Variants of a minibinder against the Hvp 28 VSH-1 tail protein

The target was the Hvp 28 VSH-1 tail protein from Brachyspira, or possibly one domain of it, and the binder was a helical minibinder of 94 residues. Every structure here was predicted, and every change in binding was computed rather than measured.

Target sequence: MKDMFDKKYSKLEKDGKTLTPKTDKELFEENIITKEEYNERINQKRETLYENKTDKQVIELSRNFFNKNKDNLLEEEKFVLDSINKEVEEIKTQYPKQN

Starting design: SERERRRRLIRETERLLEEFERLVERLDRQQQDMNEEQERRRRLRHIFIFLLRLLIGYLRNGGNLEDGIRLFRAYRRAVRRMIRQVRRERRENQ

Predicted complex (target, then binder):
Amino acid sequence: MKDMFDKKYSKLEKDGKTLTPKTDKELFEENIITKEEYNERINQKRETLYENKTDKQVIELSRNFFNKNKDNLLEEEKFVLDSINKEVEEIKTQYPKQN
Amino acid sequence: SERERRRRLIRETERLLEEFERLVERLDRQQQDMNEEQERRRRLRHIFIFLLRLLIGYLRNGGNLEDGIRLFRAYRRAVRRMIRQVRRERRENQ
């Protein structure tokens, strides 16, 4: 959001009234940021996306795994599994998917 | 031996859990009003604490060692990332 009022970092849309920030690709192509700065911004976006998907995948894999292996769980461990399921449902309530 | 490999994996999982639990407990004591993203991260940290506890129990109860190794590697990667995030947040709040 820094330099939002600097025309160098924003573009006027086709309607002639709307200013939007330039994308990282546009900033790089116009030589406003360096290749190194662009690549770091891309890496940060990839890292965030990868983390969210990976955490979800690990949690779902683990829930399926331990449900299949319930016979290896003591009562205390079954309670821990229930606690995991509760926490997952609370996250789903905060970030509901669209089907 | 498989028995020795199992004991080592349990110890490594316990060390990781202990380190992570201490850090999360300190963070939870220091937290005041949290936004939605901070709440999500807190819940994820607690989920992985629970997963580490389940893995330790699974291994102690004679669970499949190779499956245990795969789960440990996945949990370690996520937990290490979360530890780095917590440490960054603490530096910024000091």
């Amino acid at each position: 959001m820094k330099d939002m009022f600097d025309k160098k970092y924003s573009k006027l849309e086709k309607d002639g009234k709307t200013l939007t920030p330039k994308t990282d690709k546009e900033l790089f192509e116009e030589n406003i940021i360096t290749k190194e700065e662009y690549n770091e911004r891309i890496n940060q976006k990839r890292e965030t996306l990868y983390e969210n998907k990976t955490d979800k995948q690990v949690i779902e894999l683990s829930r399926n795994f331990f449900n299949k292996n319930k016979d290896n769980l003591l009562e205390e461990e079954k309670f821990v599994l229930d606690s995991i399921n509760k926490e997952v449902e609370e996250i789903k309530t905060q970030y509901p998917k669209q089907n | 031996s498989e028995r020795e490999r199992r004991r080592r994996l349990i110890r490594e999982t316990e060390r990781l859990l202990e380190e992570f639990e201490r850090l999360v407990e300190r963070l939870d004591r220091q937290q005041q009003d949290m936004n939605e993203e901070q709440e999500r991260r807190r819940r994820l940290r607690h989920i992985f604490i629970f997963l580490l506890r389940l893995l330790i129990g699974y291994l102690r109860n004679g669970g499949n060692l190779e499956d245990g190794i795969r789960l440990f590697r996945a949990y370690r990667r996520a937990v290490r990332r979360m530890i780095r995030q917590v440490r960054r947040e603490r530096r910024e709040n000091q």

The starting design lay against the target with its second and third helices. Near one end of helix 2, R40, R43 and L44 met the patch formed by target E90, I91 and Y95. Further along, binder I47, F48, F50, L51 and L54 covered a largely hydrophobic surface including target I59, F66, V80 and I84, while binder Y58 and N61 reached target N72 in a loop. Helix 3 ran alongside, from D67 and L71 on target F65 to R81, which paired with target E51 and D55.

Each variant was made from the best design so far, called the template, and compared with it. All edits are to the binder.

1. Y75E replaced a helix 3 tyrosine that rested against target V58 and S62 and hydrogen-bonded to the serine. The variant ranked far higher and became the template. Glutamate kept the hydrogen bond, while binder L51 gained contact with target I59 and F66, and binder N61 with target L74. Removing the bulky ring probably let helix 2 settle more closely.

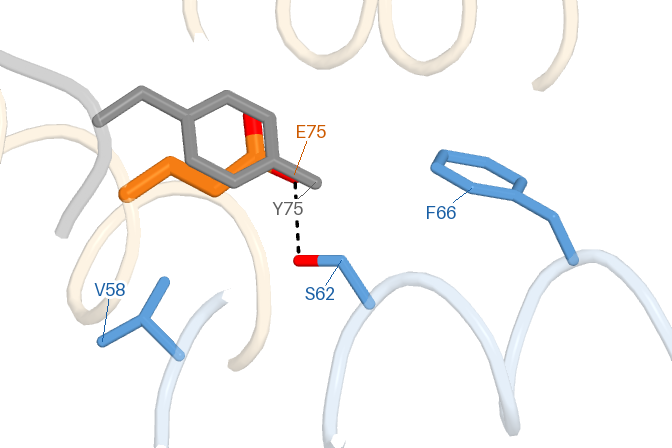
Y75E beside target V58, S62 and F66, with the old side chain in gray, the new one in orange and target residues in blue. The close-ups each come from a single predicted structure, whose polar contacts are dashed; a bond that most other predictions lack is treated as absent in the text.

2. R43K, F48M and L51K were combined on helix 2. R43 had formed salt bridges with target E87 and E90, F48 had covered target D55, V58 and I59, and L51 had sat among target I59, S62, F66 and I84. Predicted affinity decreased sharply, and the complex could not be modelled reliably. Burying a lysine's charge at position 51 is a plausible cause, though that edit was not tested alone.

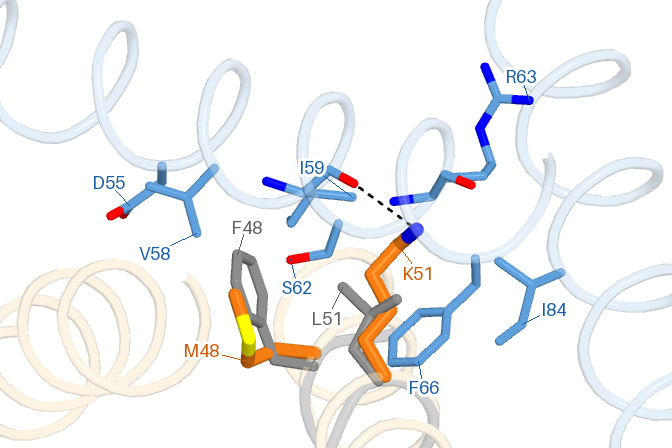
L51K and F48M with target V58, I59, S62, F66 and I84.

3. L54F changed a helix 2 leucine surrounded by target F66, E77, V80, L81 and I84. On helix 3, E75V and R81V replaced the polar partners of target S62 and D55. This variant ranked far lower, with no dependable binding position. Valine can supply neither polar interaction, and phenylalanine may have crowded the leucine's site.

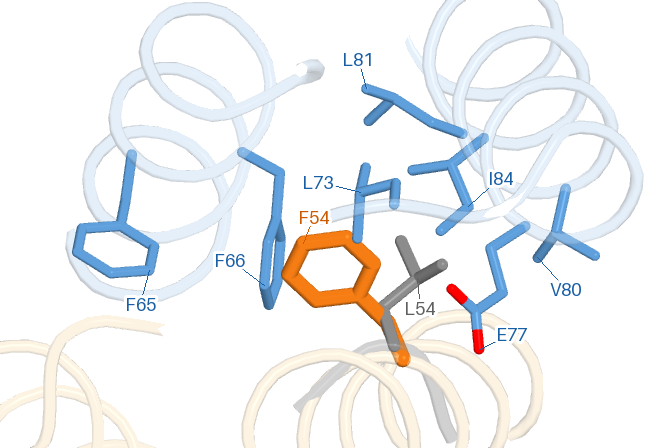
L54F among target F66, E77, V80, L81 and I84.

4. R43D and Y58N altered opposite ends of the helix 2 interface, where the arginine paired with target E87 and E90 and the tyrosine lay against target F65, F66, N69 and N72. Together they were predicted to impair binding severely. Aspartate put a negative charge near target E87, and asparagine reached only the phenylalanines. Repulsion and reduced packing probably both contributed.

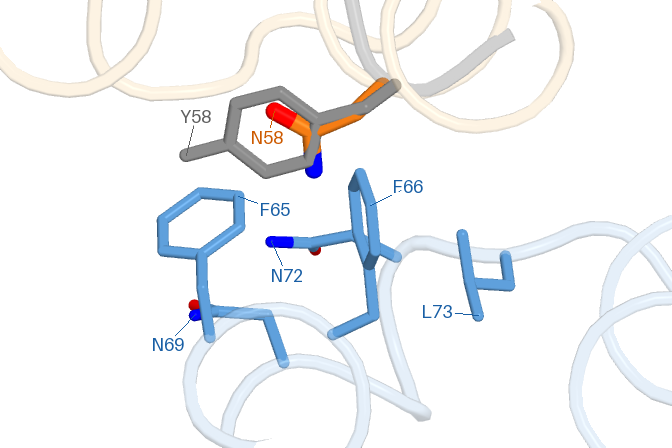
Y58N beside target F65, F66, N69 and N72.

5. E36Q, L51V and L54D changed a helix 2 glutamate that grazed target Y95 and the leucines lying on target F66 and I84. The result ranked far below the template. The binder shifted, V51 lost target I59 and I84, and D54 was left against target E77, a like charge. An acid seems poorly suited to this hydrophobic site with an acidic rim, although the other edits may share the blame.

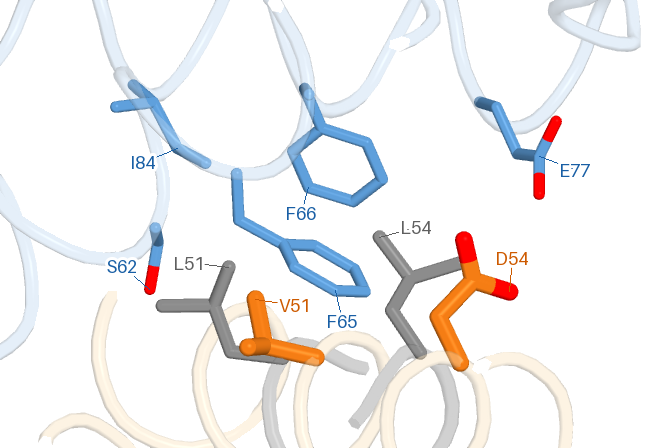
L54D and L51V with target S62, F66, E77 and I84.

6. A74P replaced a helix 3 alanine in light contact with target V58 and L61. A large decrease in predicted affinity followed. Proline rested on target V58, but binder R43 lost its salt bridges and binder L51 left target F66. Proline lacks the backbone NH that a helix uses for hydrogen bonding, so a local distortion may have spread across the interface.

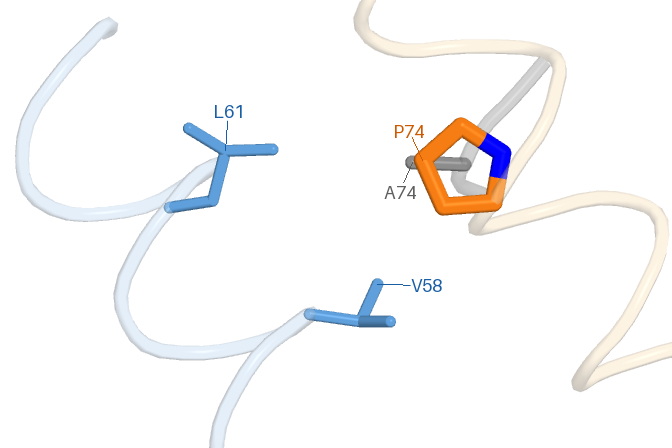
A74P next to target V58 and L61.

7. F48S exchanged the helix 2 ring over target D55, V58 and I59, and M82E replaced a helix 3 methionine touching target D55. The pair was predicted to improve binding, and both edits entered the template. Serine only brushed target I59, and the new glutamate sat near the like charge of target D55. These contacts do not explain the gain.

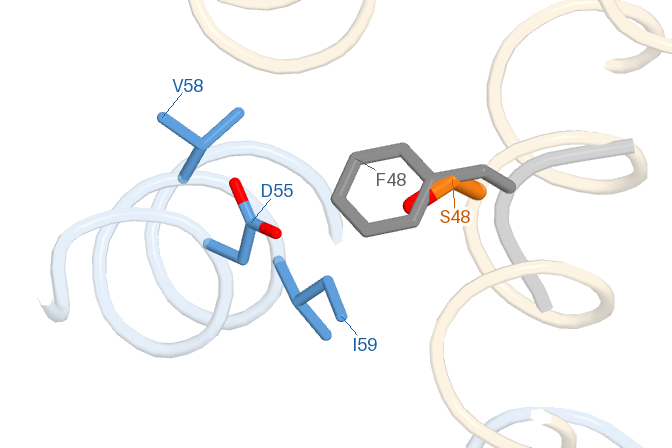
F48S with target D55, V58 and I59.

8. I47Y and L51W were made in the middle of helix 2, with E82R on helix 3. I47 had touched target I59 and E87, L51 had occupied the site around target S62 and F66, and E82 had faced target D55. The variant ranked much lower. Tyrosine hydrogen-bonded to target E87, tryptophan reached target R63 and L81, and arginine paired with target D55. However, binder R43 lost target E90 and I91, suggesting that the larger rings displaced existing interactions.

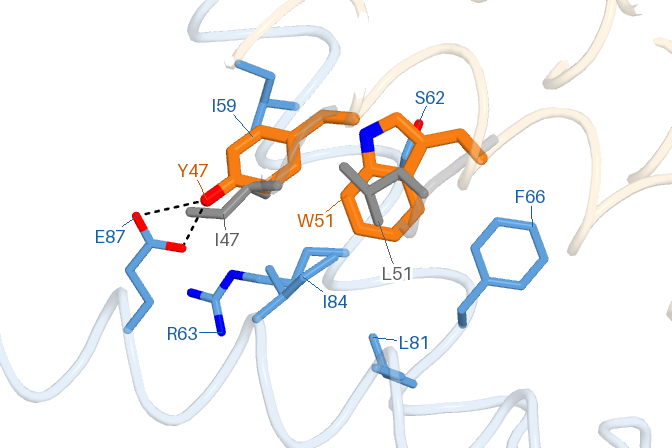
L51W and I47Y among target I59, R63, F66, L81, I84 and E87.

9. S48A changed the serine at the edge of target I59, while L71G changed a helix 3 leucine contacting target L61, S62, F65 and F66. Predicted affinity dropped steeply, and no reliable arrangement emerged. Glycine is the likelier cause, since it removes a hydrophobic side chain and tends to loosen a helix.

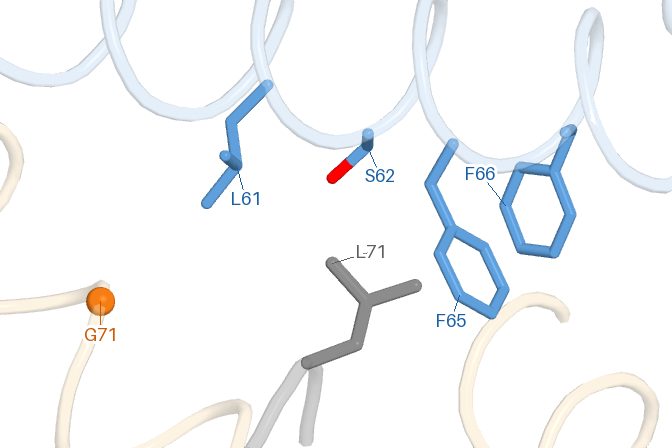
L71G beside target L61, S62, F65 and F66.

10. L54A and A74I came next. The leucine had nestled against target F66, E77, V80 and L81, whereas the alanine had just reached target V58 and L61. The combination was predicted to impair binding greatly, and the binder's placement became uncertain. A cavity at position 54, crowding at position 74, or both could account for this.

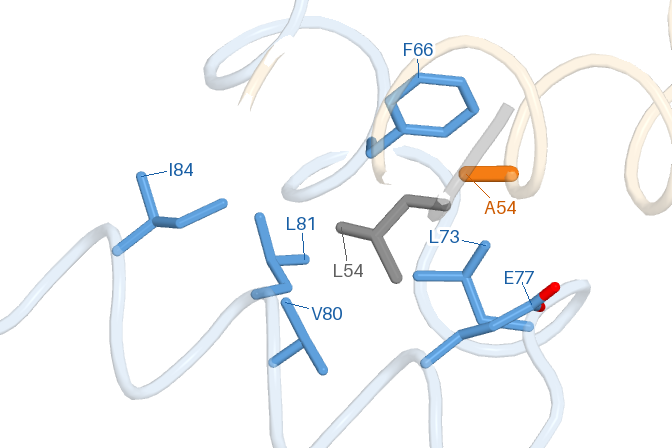
L54A with target F66, E77, V80 and L81.

11. A78I enlarged a helix 3 alanine that sat on target V58. It ranked far lower. Isoleucine kept that contact and added target D55, while binder N61 lost target L74. The branched side chain may have wedged the helices apart, but the modest contact changes do not fully explain so large a loss.

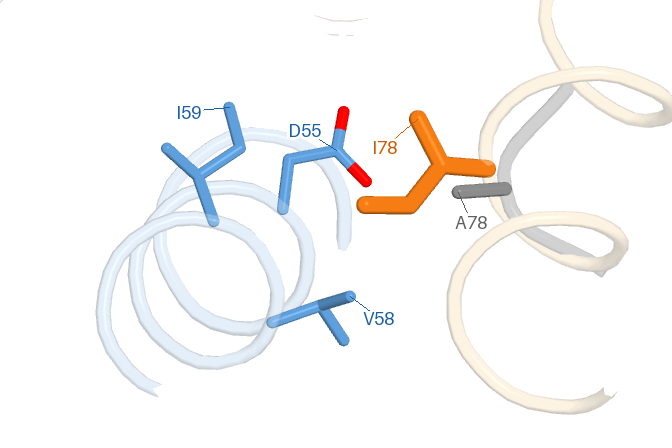
A78I against target D55, V58 and I59.

12. E36L and G57R altered helix 2 residues at the margins of the interface, the glutamate near target Y95 and the glycine near target N72 and E77. Predicted affinity decreased greatly. Leucine found no lasting partner, while arginine bonded to the backbone of target N72 and formed a salt bridge with target E77. Further along the helix, binder R43 lost target E90 and I91, so accommodating the new arginine may have cost distant contacts.

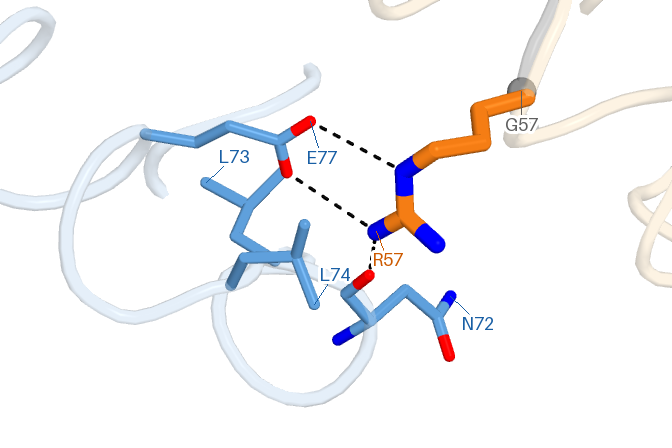
G57R near target N72, L73, L74 and E77.

13. I47V, L55W and Y58V all lay on helix 2. I47 had contacted target I59 and E87, L55 had skimmed target F66, and Y58 had covered target F65, F66, N69 and N72. The variant fell far below the template in rank and could not be placed with confidence. Losing the tyrosine ring while adding bulk nearby may have spoiled the fit around target F66.

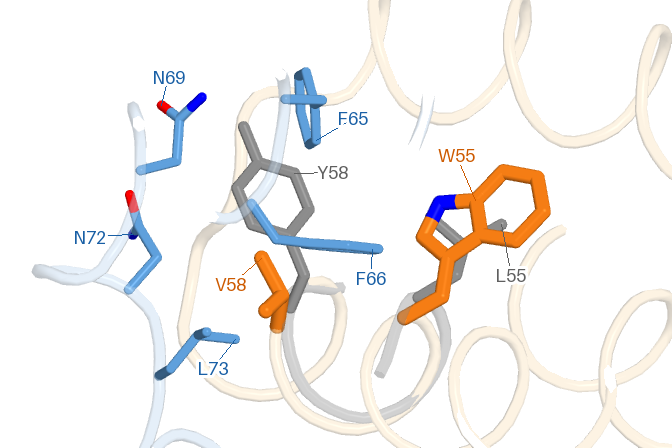
Y58V and L55W with target F65, F66, N69 and N72.

14. L44H, Y58W and D67R replaced a leucine on target K56 and I59, the tyrosine over target F65 and F66, and a helix 3 aspartate also touching target F65. They were predicted to impair binding heavily. No trustworthy complex resulted, so the cause is unclear, though tryptophan and arginine could have competed for room around target F65.

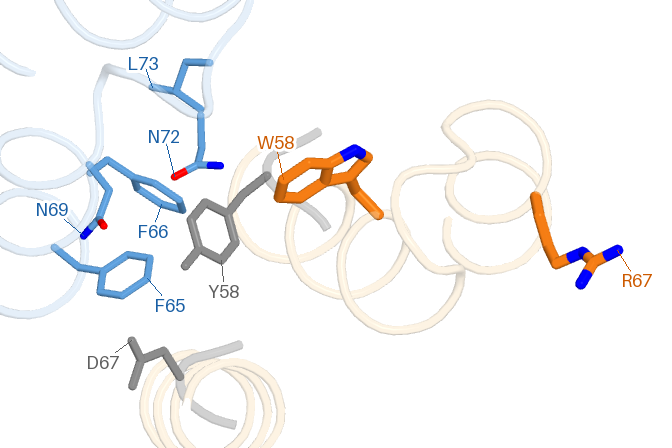
Y58W and D67R around target F65, F66 and N69.

15. R43V and F50I were paired on helix 2. Besides its salt bridges, R43 had leaned on target I91 and hydrogen-bonded to target Q94, and F50 had lain on target V80 and I84. The pair ranked much lower. Isoleucine kept the phenylalanine's partners, but valine made only glancing contact with target E87 and I91, which points to the missing arginine as the likelier cause.

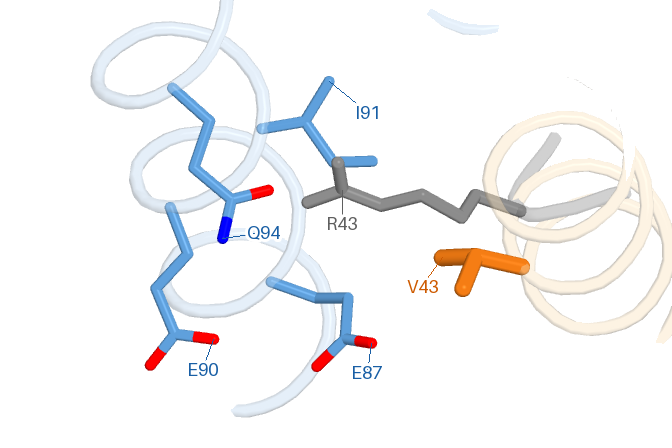
R43V with target E87, E90, I91 and Q94.

16. G62Y changed a glycine in the loop after helix 2, at the fringe of target N72. Predicted affinity was greatly reduced, and the modelled complex was unreliable. Glycine can adopt backbone angles that are difficult for other residues, and the turn into helix 3 may depend on that freedom.

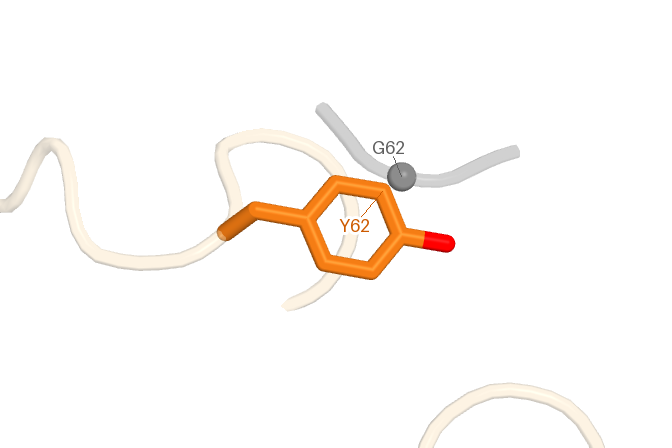
G62Y in close-up, with no target residue near enough to be drawn.

17. R40Y, L44I and S48F ran along successive turns of helix 2. R40 had touched target I91, L44 had met target K56 and I59, and S48 had grazed target I59. Predicted affinity increased, and all three edits were carried forward. Tyrosine spanned target N52, I91 and Y95, isoleucine lay on target D55 and I59, and the restored phenylalanine again covered target D55, V58 and I59. Broader packing probably helped, though no single edit can be credited.

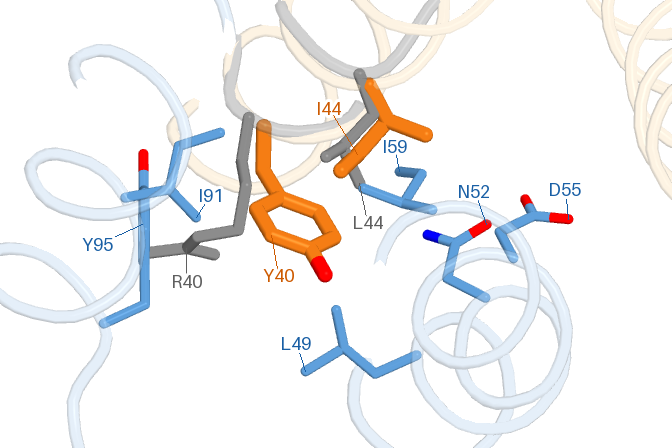
R40Y and L44I with target N52, D55, I59, I91 and Y95.

18. R41K on helix 2 accompanied R77E and Q85E on helix 3. R41 had lightly touched target T48 and N52, R77 had no consistent partner, and Q85 had hydrogen-bonded to target E51. The ranking was essentially unchanged, and the template was kept. Lysine formed a salt bridge with target E51, while binder E85 brought a like charge near it. These effects may have cancelled, or such peripheral positions may matter little.

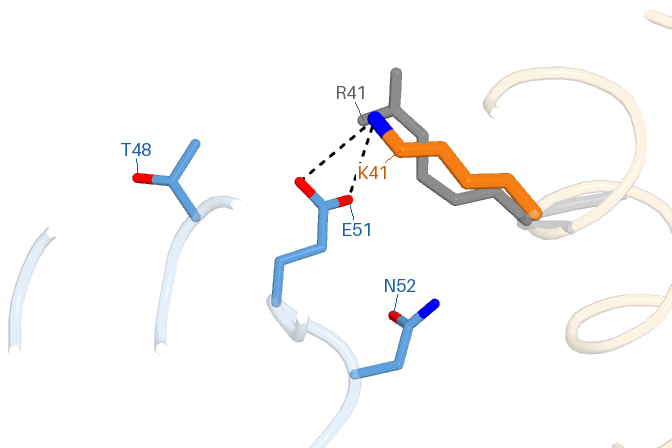
R41K near target T48, E51 and N52.

19. Y40L, R43H and F48V replaced the tyrosine on target N52, I91 and Y95, the arginine bridging target E87 and E90, and the phenylalanine on target D55, V58 and I59. This variant ranked far lower. Leucine traded target N52 for L49, histidine scarcely reached target E87, and valine retained only target I59. The lost salt bridges are a likely factor, perhaps compounded by thinner packing.

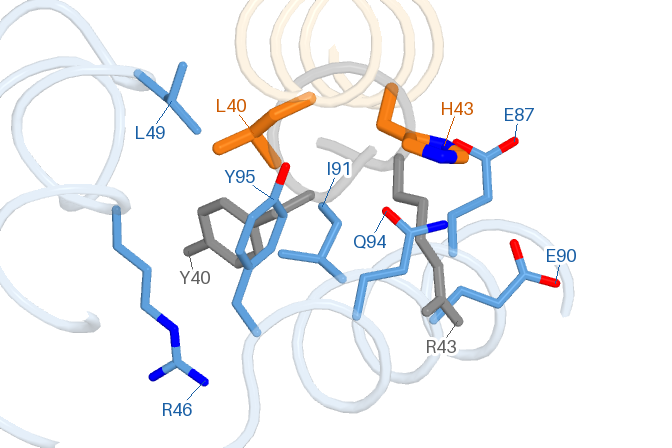
Y40L and R43H with target L49, E87, E90, I91 and Y95.

The best design overall was variant 17, which ranked far higher than the start and had a confidently predicted interface. It carried R40Y, L44I, Y75E and M82E, with position 48 back at phenylalanine.

Final design: SERERRRRLIRETERLLEEFERLVERLDRQQQDMNEEQEYRRRIRHIFIFLLRLLIGYLRNGGNLEDGIRLFRAERRAVRREIRQVRRERRENQ

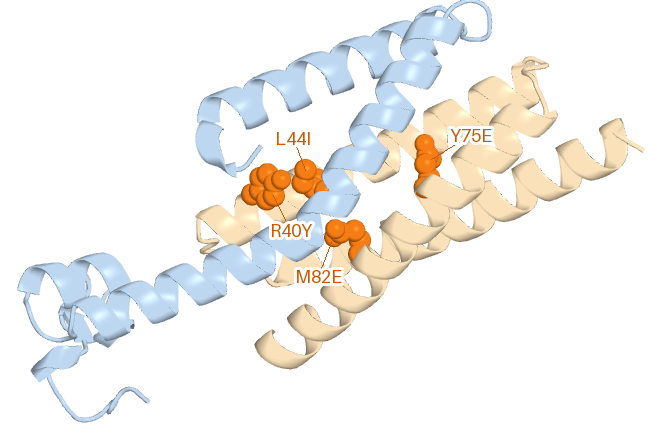
The whole final complex, with the target in pale blue, the binder in pale orange and side chains that differ from the start as orange spheres.

Against this target, the predictions favor a hydrophobic stripe on binder helix 2. At its center are I47, F50 and the medium-sized leucines L51 and L54, covering target I59, F66, V80, L81 and I84. The ring of binder Y58 and the leucine at position 71 cover target F65 and F66. Toward the other end, the predictions favor arginine at binder position 43, facing target E87 and E90. Every variant that replaced one of these residues ranked far lower, although each carried several edits.

The clearest single preference is at binder position 75, where glutamate kept the hydrogen bond to target S62 with less bulk than tyrosine. Binder Y40, I44 and F48 were favored as a group, but serine at 48 also appeared in an improved variant, and the separate value of E82 is unknown.

The predictions argue against charge or large changes in size at binder positions 51 and 54, proline at 74, and added bulk at A78 or the loop glycine G62. They favor keeping the fit along the whole interface, since variants that gained a salt bridge in one place while losing established contacts elsewhere could still rank far lower.